Client: What is the starting design, and how does it sit?

Consultant: It is a 75-residue minibinder against a PEP-CTERM sorting domain-containing protein from Burkholderiales. Structures and effects on binding alike are a prediction model's presumably reasonable guesses, not measurements.

Client: The target sequence is: MHSKRLAATLATLGALCAQPALADTTWTWSYTGAGITAGGSFVTSDVADAQGFHEITSITGTRNGDAITGLYPTGSAIPGNEPYALDNLVRVGPQGQVTVHGFGYATASGGHANPYYADFLSPPVYTEVFTTASSFDEVPISFSATIVPEPASIALALCGLAAVGVRASSRRVPT

The starting binder is: DIEELKTGFREFIASPGDEAVSKNLKRAIREEKADFDEDDRPSLERLERMFKRIVAQNGTPDAQEALELLEELLQ

Predicted complex (target, then binder):
């Protein structure tokens, strides 16, 4: 047995075994504004603070067709928006689903976005700051984020238990 | 009143170069100072943060004076 085949098999089985471990929540998010369409998914911790906010740990999606390359670090400002540091927090509505600090992400074309909730305005409004090396834009947006239920994972686990038993089904599936 | 100030600031964001909007914002800040409620401080600190950013980009004399009034209020 070549070590390459053994290593690949063990890595695959390790990844499959690690997938059922859950501690994270997946959300869909989107927003629109004048000349802005953005959306995708993010993952948060399961732990909410006293105000219901969860920490965003990763983000995927697009902004105006431009790929999102990653979450911008908590405690930093996006380039061009200093000193306004991000907190990368989200909660279920209907109140402001992000804070006045908001979350941030980079795009493949070299832009950075900071959506936030301007609760210091009346009426309150979601707002996006978007920066590039040569530009700064701040635009009102309509933002929404919703938790993605995991009924498929629950249904799959129940089907596996009912059919054969988890261990036997798992060994048959990953041929 | 804090709500009038929040409304005036929203108008400022829409028209940051408008002299009348900035003058009205100065008036609203002075009225808030005269009847300041400590429960409003967190909202006013958030307004100050956003206001500083916009004034740095637009730089009109009336907007700068409004920012100085808000900074004095929050001292």
């Amino acid at each position: 047995m070549h070590s390459k085949r053994l290593a690949a098999t063990l890595a695959t089985l390790g990844a499959l075994c690690a997938q059922p471990a859950l501690a994270d929540t997946t959300w869909t998010w989107s927003y629109t504004g004048a000349g802005i369409t953005a959306g995708g998914s993010f993952v948060t911790s399961d732990v909410a603070d006293a105000q219901g906010f969860h920490e965003i740990t990763s983000i995927t999606g697009t902004r105006n067709g431009d790929a999102i390359t990653g979450l911008y670090p908590t405690g930093s400002a996006i380039p061009g928006n200093e000193p306004y540091a991000l907190d990368n927090l989200v909660r279920v509505g209907p109140q402001g689903q992000v804070t006045v600090h908001g979350f941030g992400y980079a795009t493949a074309s070299g832009g950075h976005a900071n959506p936030y909730y301007a609760d210091f305005l009346s009426p309150p409004v979601y707002t996006e700051v978007f920066t590039t090396a040569s530009s700064f834009d701040e635009v009102p947006i309509s933002f929404s984020a919703t938790i993605v239920p995991e009924p498929a994972s629950i249904a799959l686990a129940l089907c596996g238990l009912a059919a054969v038993g988890v261990r036997a089904s798992s060994r048959r599936v990953p041929t | 009143d804090i709500e009038e100030l929040k409304t005036g600031f929203r108008e400022f964001i829409a028209s940051p170069g408008d002299e009348a909007v900035s003058k009205n914002l100065k008036r609203a800040i002075r009225e808030e100072k005269a009847d300041f409620d400590e429960d409003d401080r967190p909202s006013l600190e958030r307004l100050e943060r956003m206001f500083k950013r916009i004034v740095a980009q637009n730089g009109t004399p009336d907007a700068q004076e409004a920012l100085e009034l808000l900074e004095e209020l929050l001292q």

Consultant: Binder helices 1 and 3 flank the target loop carrying F120, L121 and S122. From helix 1, K6, F9, R10 and I13 pack against this loop. From helix 3, R46, L47 and M50 touch F120, while R49 rests on target Y84 and R53 forms a salt bridge with target E138. Each design is compared with the incumbent, the best so far.

Client: Does the R46L/K52D/I54V variant bind more tightly than the starting design?

Consultant: No, less tightly, by prediction. R46 lies against target V100 and F120, while K52 and I54 make no lasting contact. The variant has no reliable placement, and blame cannot be divided among the mutations.

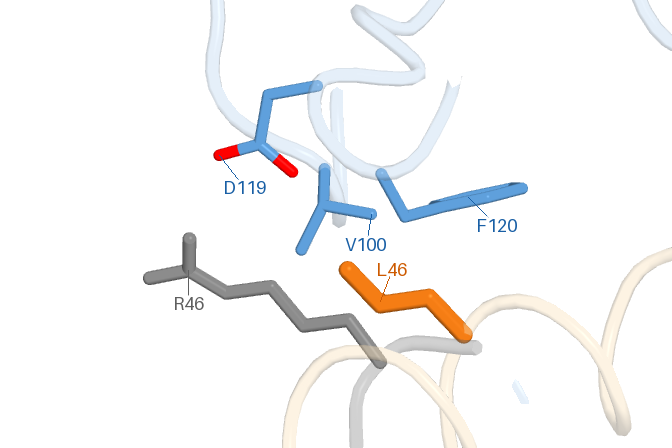
R46L near target V100, D119 and F120, with the old side chain gray, the new orange and target residues blue. Throughout, dashed lines are the polar contacts of just the one model drawn; the text counts only contacts that most of the models share.

Client: How does T7S/R10V/M50R change affinity?

Consultant: The model says it probably lowers it. T7 only grazes target S122, but R10 hydrogen-bonds to the P123 backbone and M50 touches F120 and E138. The docking becomes uncertain, and either larger substitution could be responsible.

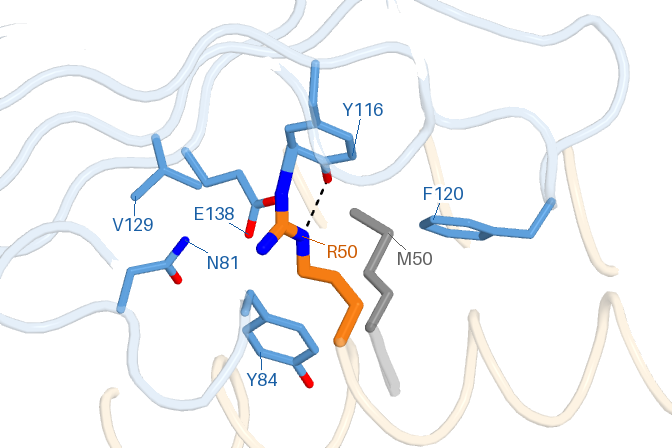
M50R near target Y84, F120 and E138.

Client: Could you estimate whether I13V/R46E/R49K strengthens, weakens or preserves binding?

Consultant: Weakens, by this prediction. All three touch the target: I13 at L121, R46 at V100 and F120, R49 at Y84. No clear arrangement survives. Reversing the charge at 46 is a suspect, but is not isolated.

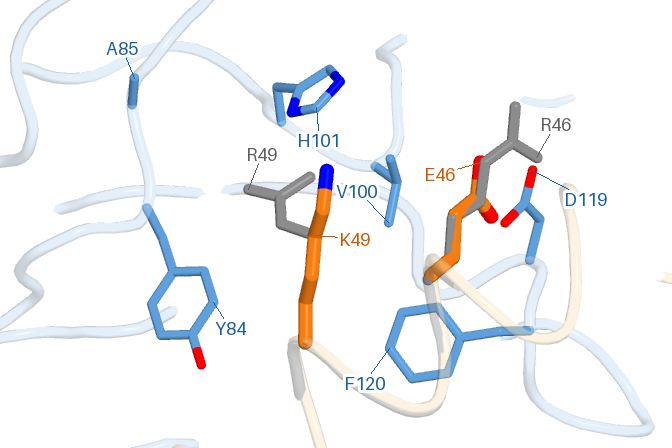
R46E and R49K overlaid on the earlier pose, near target Y84, V100 and F120.

Client: Does R49P reduce binding?

Consultant: Yes, a reduction is predicted. The arginine packs against target Y84, whereas the proline variant finds no settled position. Proline lacks a backbone NH and may distort helix 3.

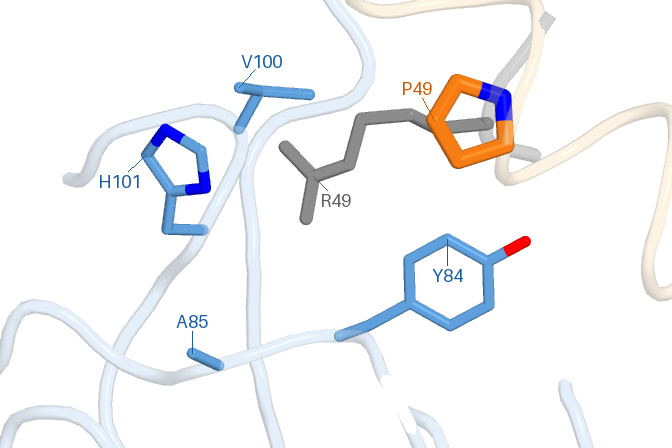
R49P overlaid on the earlier pose, near target Y84 and A85.

Client: Explain whether R46M gains or loses affinity.

Consultant: It loses affinity in the model, along with any trustworthy pose. Methionine could in principle cover target V100 and F120, so the loss suggests that arginine's charged, hydrogen-bonding tip matters.

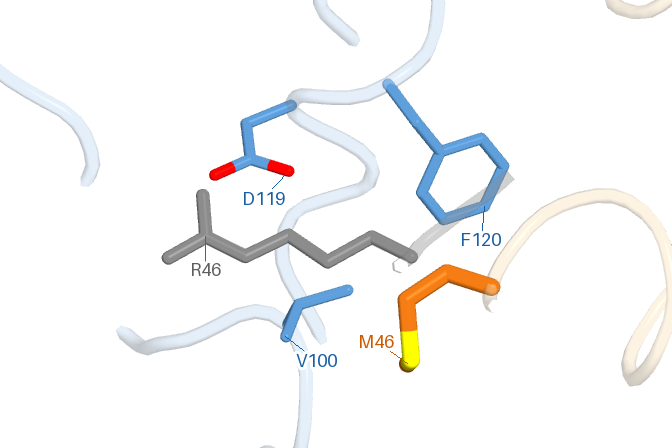
R46M near target V100, D119 and F120.

Client: Does G17S bind more tightly than the incumbent?

Consultant: No, weaker binding is expected. This binder loop residue has no steady hold on the target, so contacts don't explain why the docking turns doubtful. The loop may need glycine's flexibility, or the starting pose may be fragile.

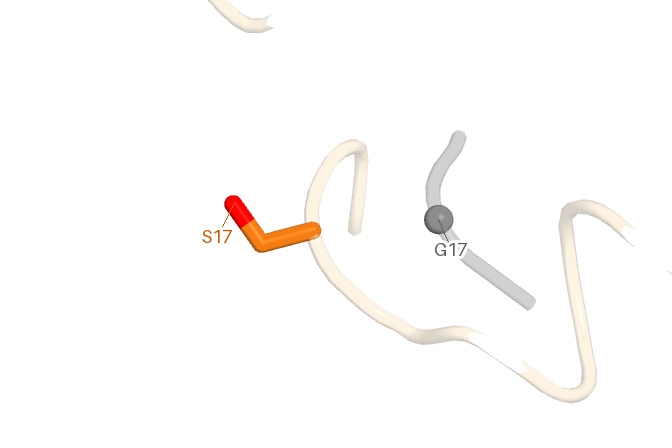
G17S, with no target residue close enough to draw.

Client: How does F9Y change affinity?

Consultant: It probably lowers it, as modelled. F9 packs against target F120 and L121, and with tyrosine the placement is unclear. The added hydroxyl may suit these greasy neighbors poorly.

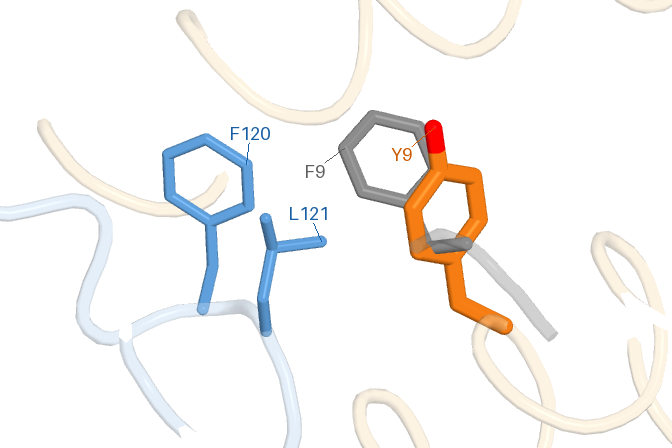
F9Y near target F120 and L121.

Client: What is your best estimate for R10E?

Consultant: Weaker binding, by this estimate, with no dependable pose. R10 lies along target L121, P123 and V125 and donates a hydrogen bond to the P123 backbone. Glutamate's side chain cannot act as that donor, which may explain it.

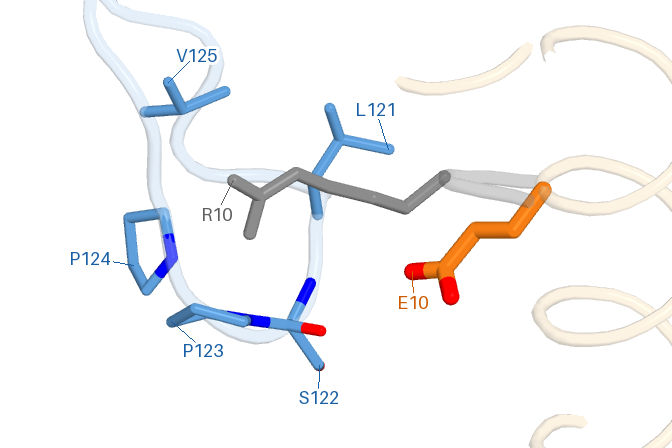
R10E near target L121, P123 and V125.

Client: Does E3L reduce binding?

Consultant: Yes, the prediction is that it does. E3 hydrogen-bonds to target S122, which leucine's side chain cannot do. That may be enough to leave this pose unresolved.

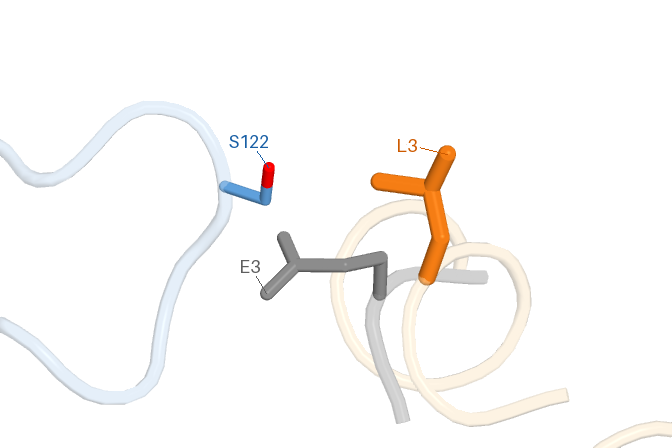
E3L overlaid on the earlier pose, near target S122.

Client: Does K6P gain or lose affinity?

Consultant: It is predicted to lose affinity. K6 runs along target F120, L121 and S122. Proline removes that reach and could kink helix 1, and no convincing complex emerges.

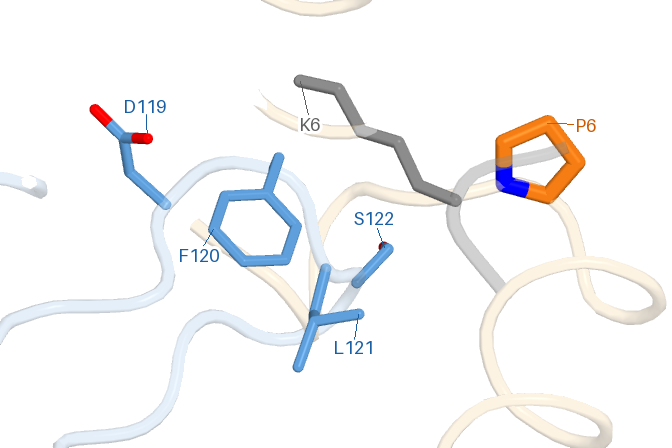
K6P overlaid on the earlier pose, near target D119 through S122.

Client: Does L47V bind more tightly than the incumbent?

Consultant: Yes, more tightly in the model, so it becomes the incumbent. Valine meets target F120 as leucine does, while binder F9 loses touch with L121. These contacts don't account for the gain.

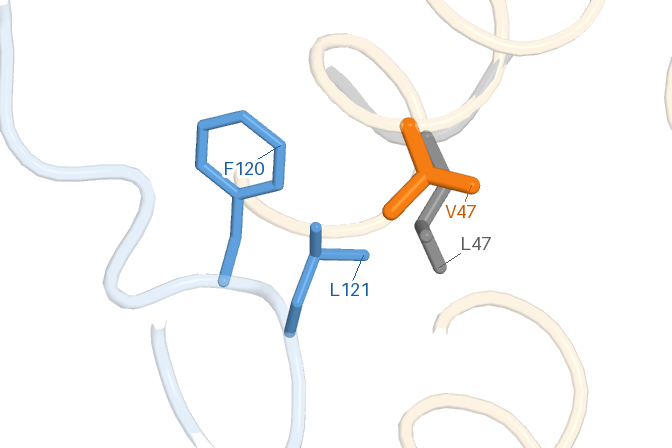
L47V near target F120 and L121, with the old binder overlaid on the new pose.

Client: How does R10T change affinity?

Consultant: It probably raises it, by prediction, and is carried forward. Arginine's broad contact from target L121 to V125 gives way to a hydrogen bond with the S122 backbone. Binder K6 leaves S122, but helix 3 engages further: P42 touches target H101, R46 bonds to its backbone, and S43 bonds to D119. A short hydroxyl-bearing residue may let the binder seat better, offering a donor that valine and glutamate lack.

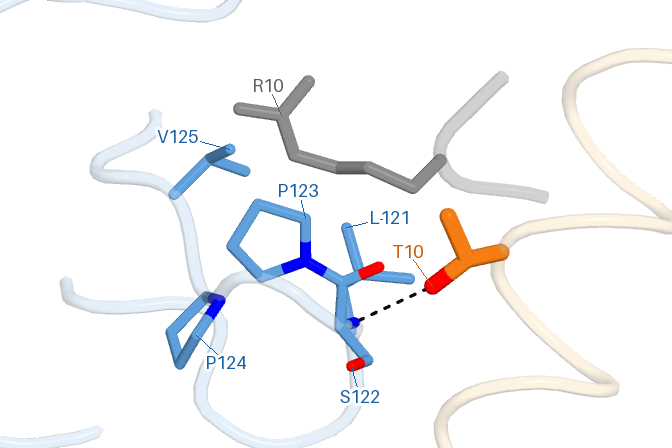
R10T near target L121, S122 and P123.

Client: Would you estimate that Q57K strengthens, weakens or preserves binding?

Consultant: Weakens it greatly, by this estimate. Q57 makes no stable contact, and lysine merely brushes target D137. Binder F9 regains L121, but K6 and S43 lose their hydrogen bonds to D119, and P42 leaves H101. The new charge may draw the binder out of position.

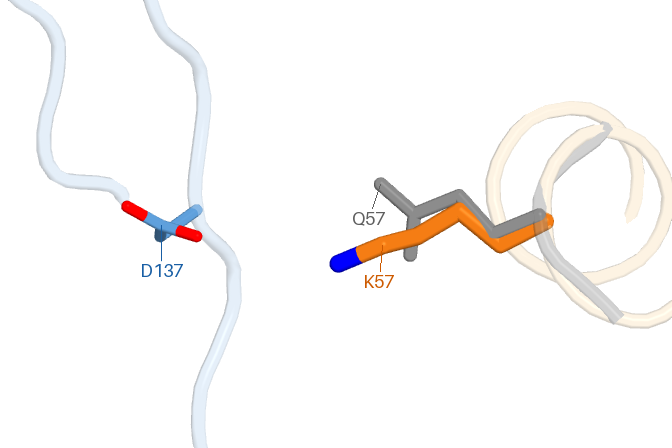
Q57K near target D137, with the old binder overlaid on the new pose.

Client: Does E3D/P42V/M50H reduce binding?

Consultant: Yes, the predicted drop is large, and the pose is no longer credible. In the incumbent, E3 has no steady partner, P42 touches target H101 and M50 touches E138. The latter two are likelier causes, though neither is isolated.

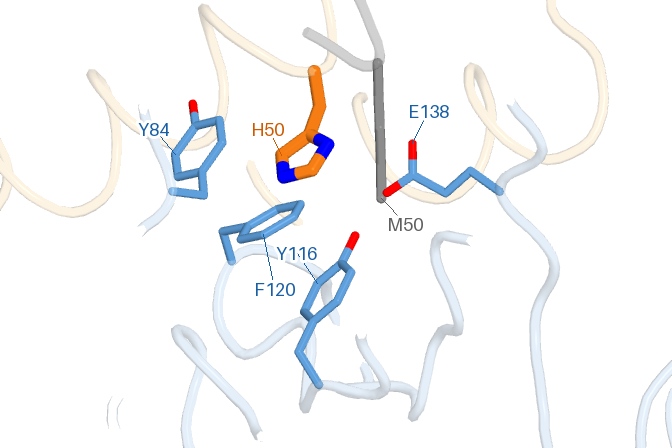
M50H near target Y116, F120 and E138.

Client: Explain whether T7I gains or loses affinity.

Consultant: It loses a great deal, according to the model. Threonine and isoleucine both just skim target S122, so the contacts leave this unexplained.

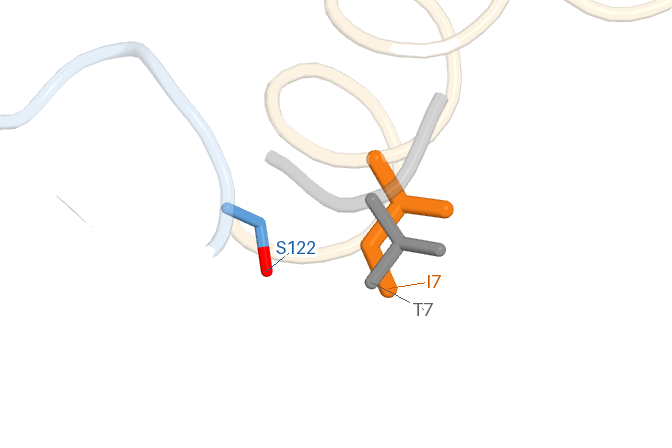
T7I near target S122.

Client: Does L25F/V47L/M50V bind more tightly than the incumbent?

Consultant: Yes, tighter binding is predicted, and all three mutations are kept. Position 25, in helix 2, stays off the target. The restored L47 still meets target F120, and V50 packs on F120 where methionine touches E138. Binder F9 recovers L121, while T10 loses its packing on S122 and S43 leaves F120. A snugger hydrophobic patch around F120 is plausible, but no single mutation can take the credit.

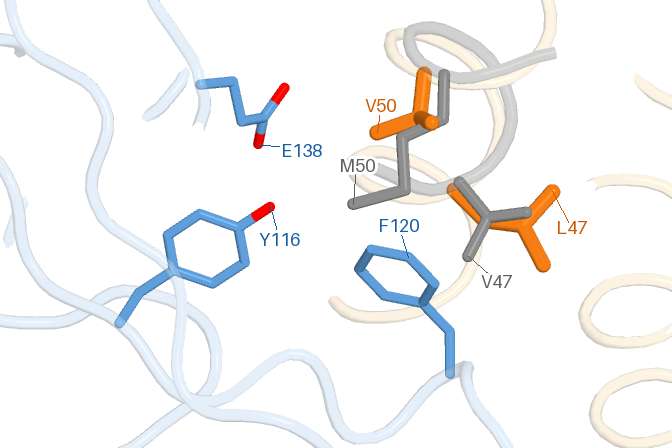
M50V and V47L near target Y116, F120 and E138.

Client: How does R49L change affinity?

Consultant: The model says it probably raises it, making this the incumbent. Arginine hydrogen-bonds to target N81 and touches Y84 and F136. Leucine keeps only Y84, binder R53 takes over the N81 bond, and P42 leaves H101. Leucine plausibly suits the aromatic ring and, unlike proline, favors a helix.

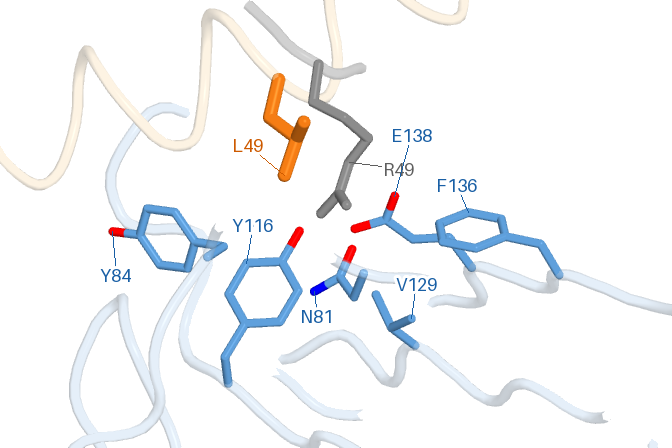
R49L near target N81, Y84 and F136.

Client: What is your best estimate for E45K?

Consultant: Binding is roughly preserved, by this estimate, and the incumbent stays. Either side chain only grazes target Y84, so charge here seems to matter little.

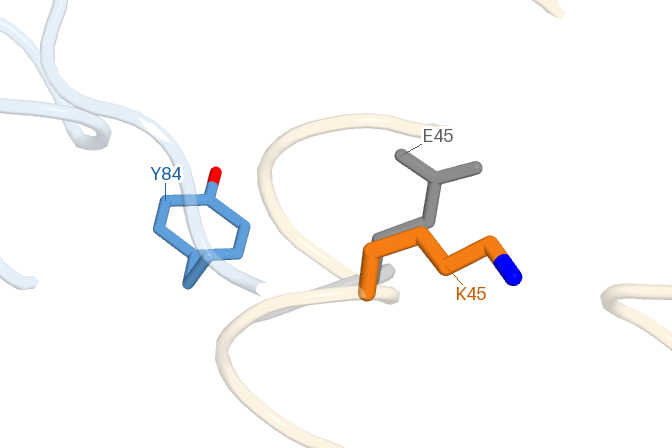
E45K near target Y84.

Client: Which design is best overall?

Consultant: The one carrying R10T/L25F/R49L/M50V, with leucine back at 47. Its interface is confidently modelled, and its predicted binding is far better than the starting design's. Its sequence is: DIEELKTGFTEFIASPGDEAVSKNFKRAIREEKADFDEDDRPSLERLELVFKRIVAQNGTPDAQEALELLEELLQ

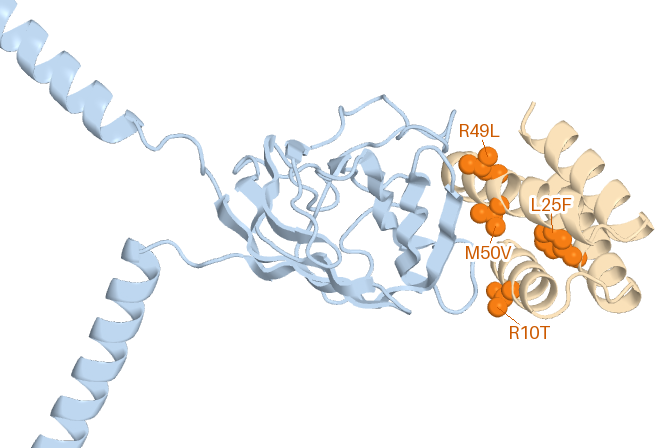
The final complex, with the target pale blue, the binder pale orange and side chains that differ from the start as orange spheres.

Client: What does this target want from a binder?

Consultant: The predictions favor nonpolar side chains around target F120, supplied by binder F9, L47 and V50, and a leucine at 49 against target Y84. Hydrogen bonds border that patch: binder K6 and S43 to target D119, a short hydroxyl-bearing T10 to the S122 backbone, and the P42 backbone to Y84.

They also favor arginines at 46 and 53. R46 packs against target Y84, V100, Y116 and F120 while bonding to N114 and the backbones of V100 and H101. R53 bonds to N81, rests on F136 and pairs with E138.

They disfavor proline at binder positions 6 and 49, replacing R46, tyrosine at 9 and glutamate at 10, though those comparisons all involve the apparently fragile starting pose. Little direct contact is no guarantee of freedom: E45K is tolerated, but G17S is predicted to weaken binding, and T7I and Q57K to weaken it greatly.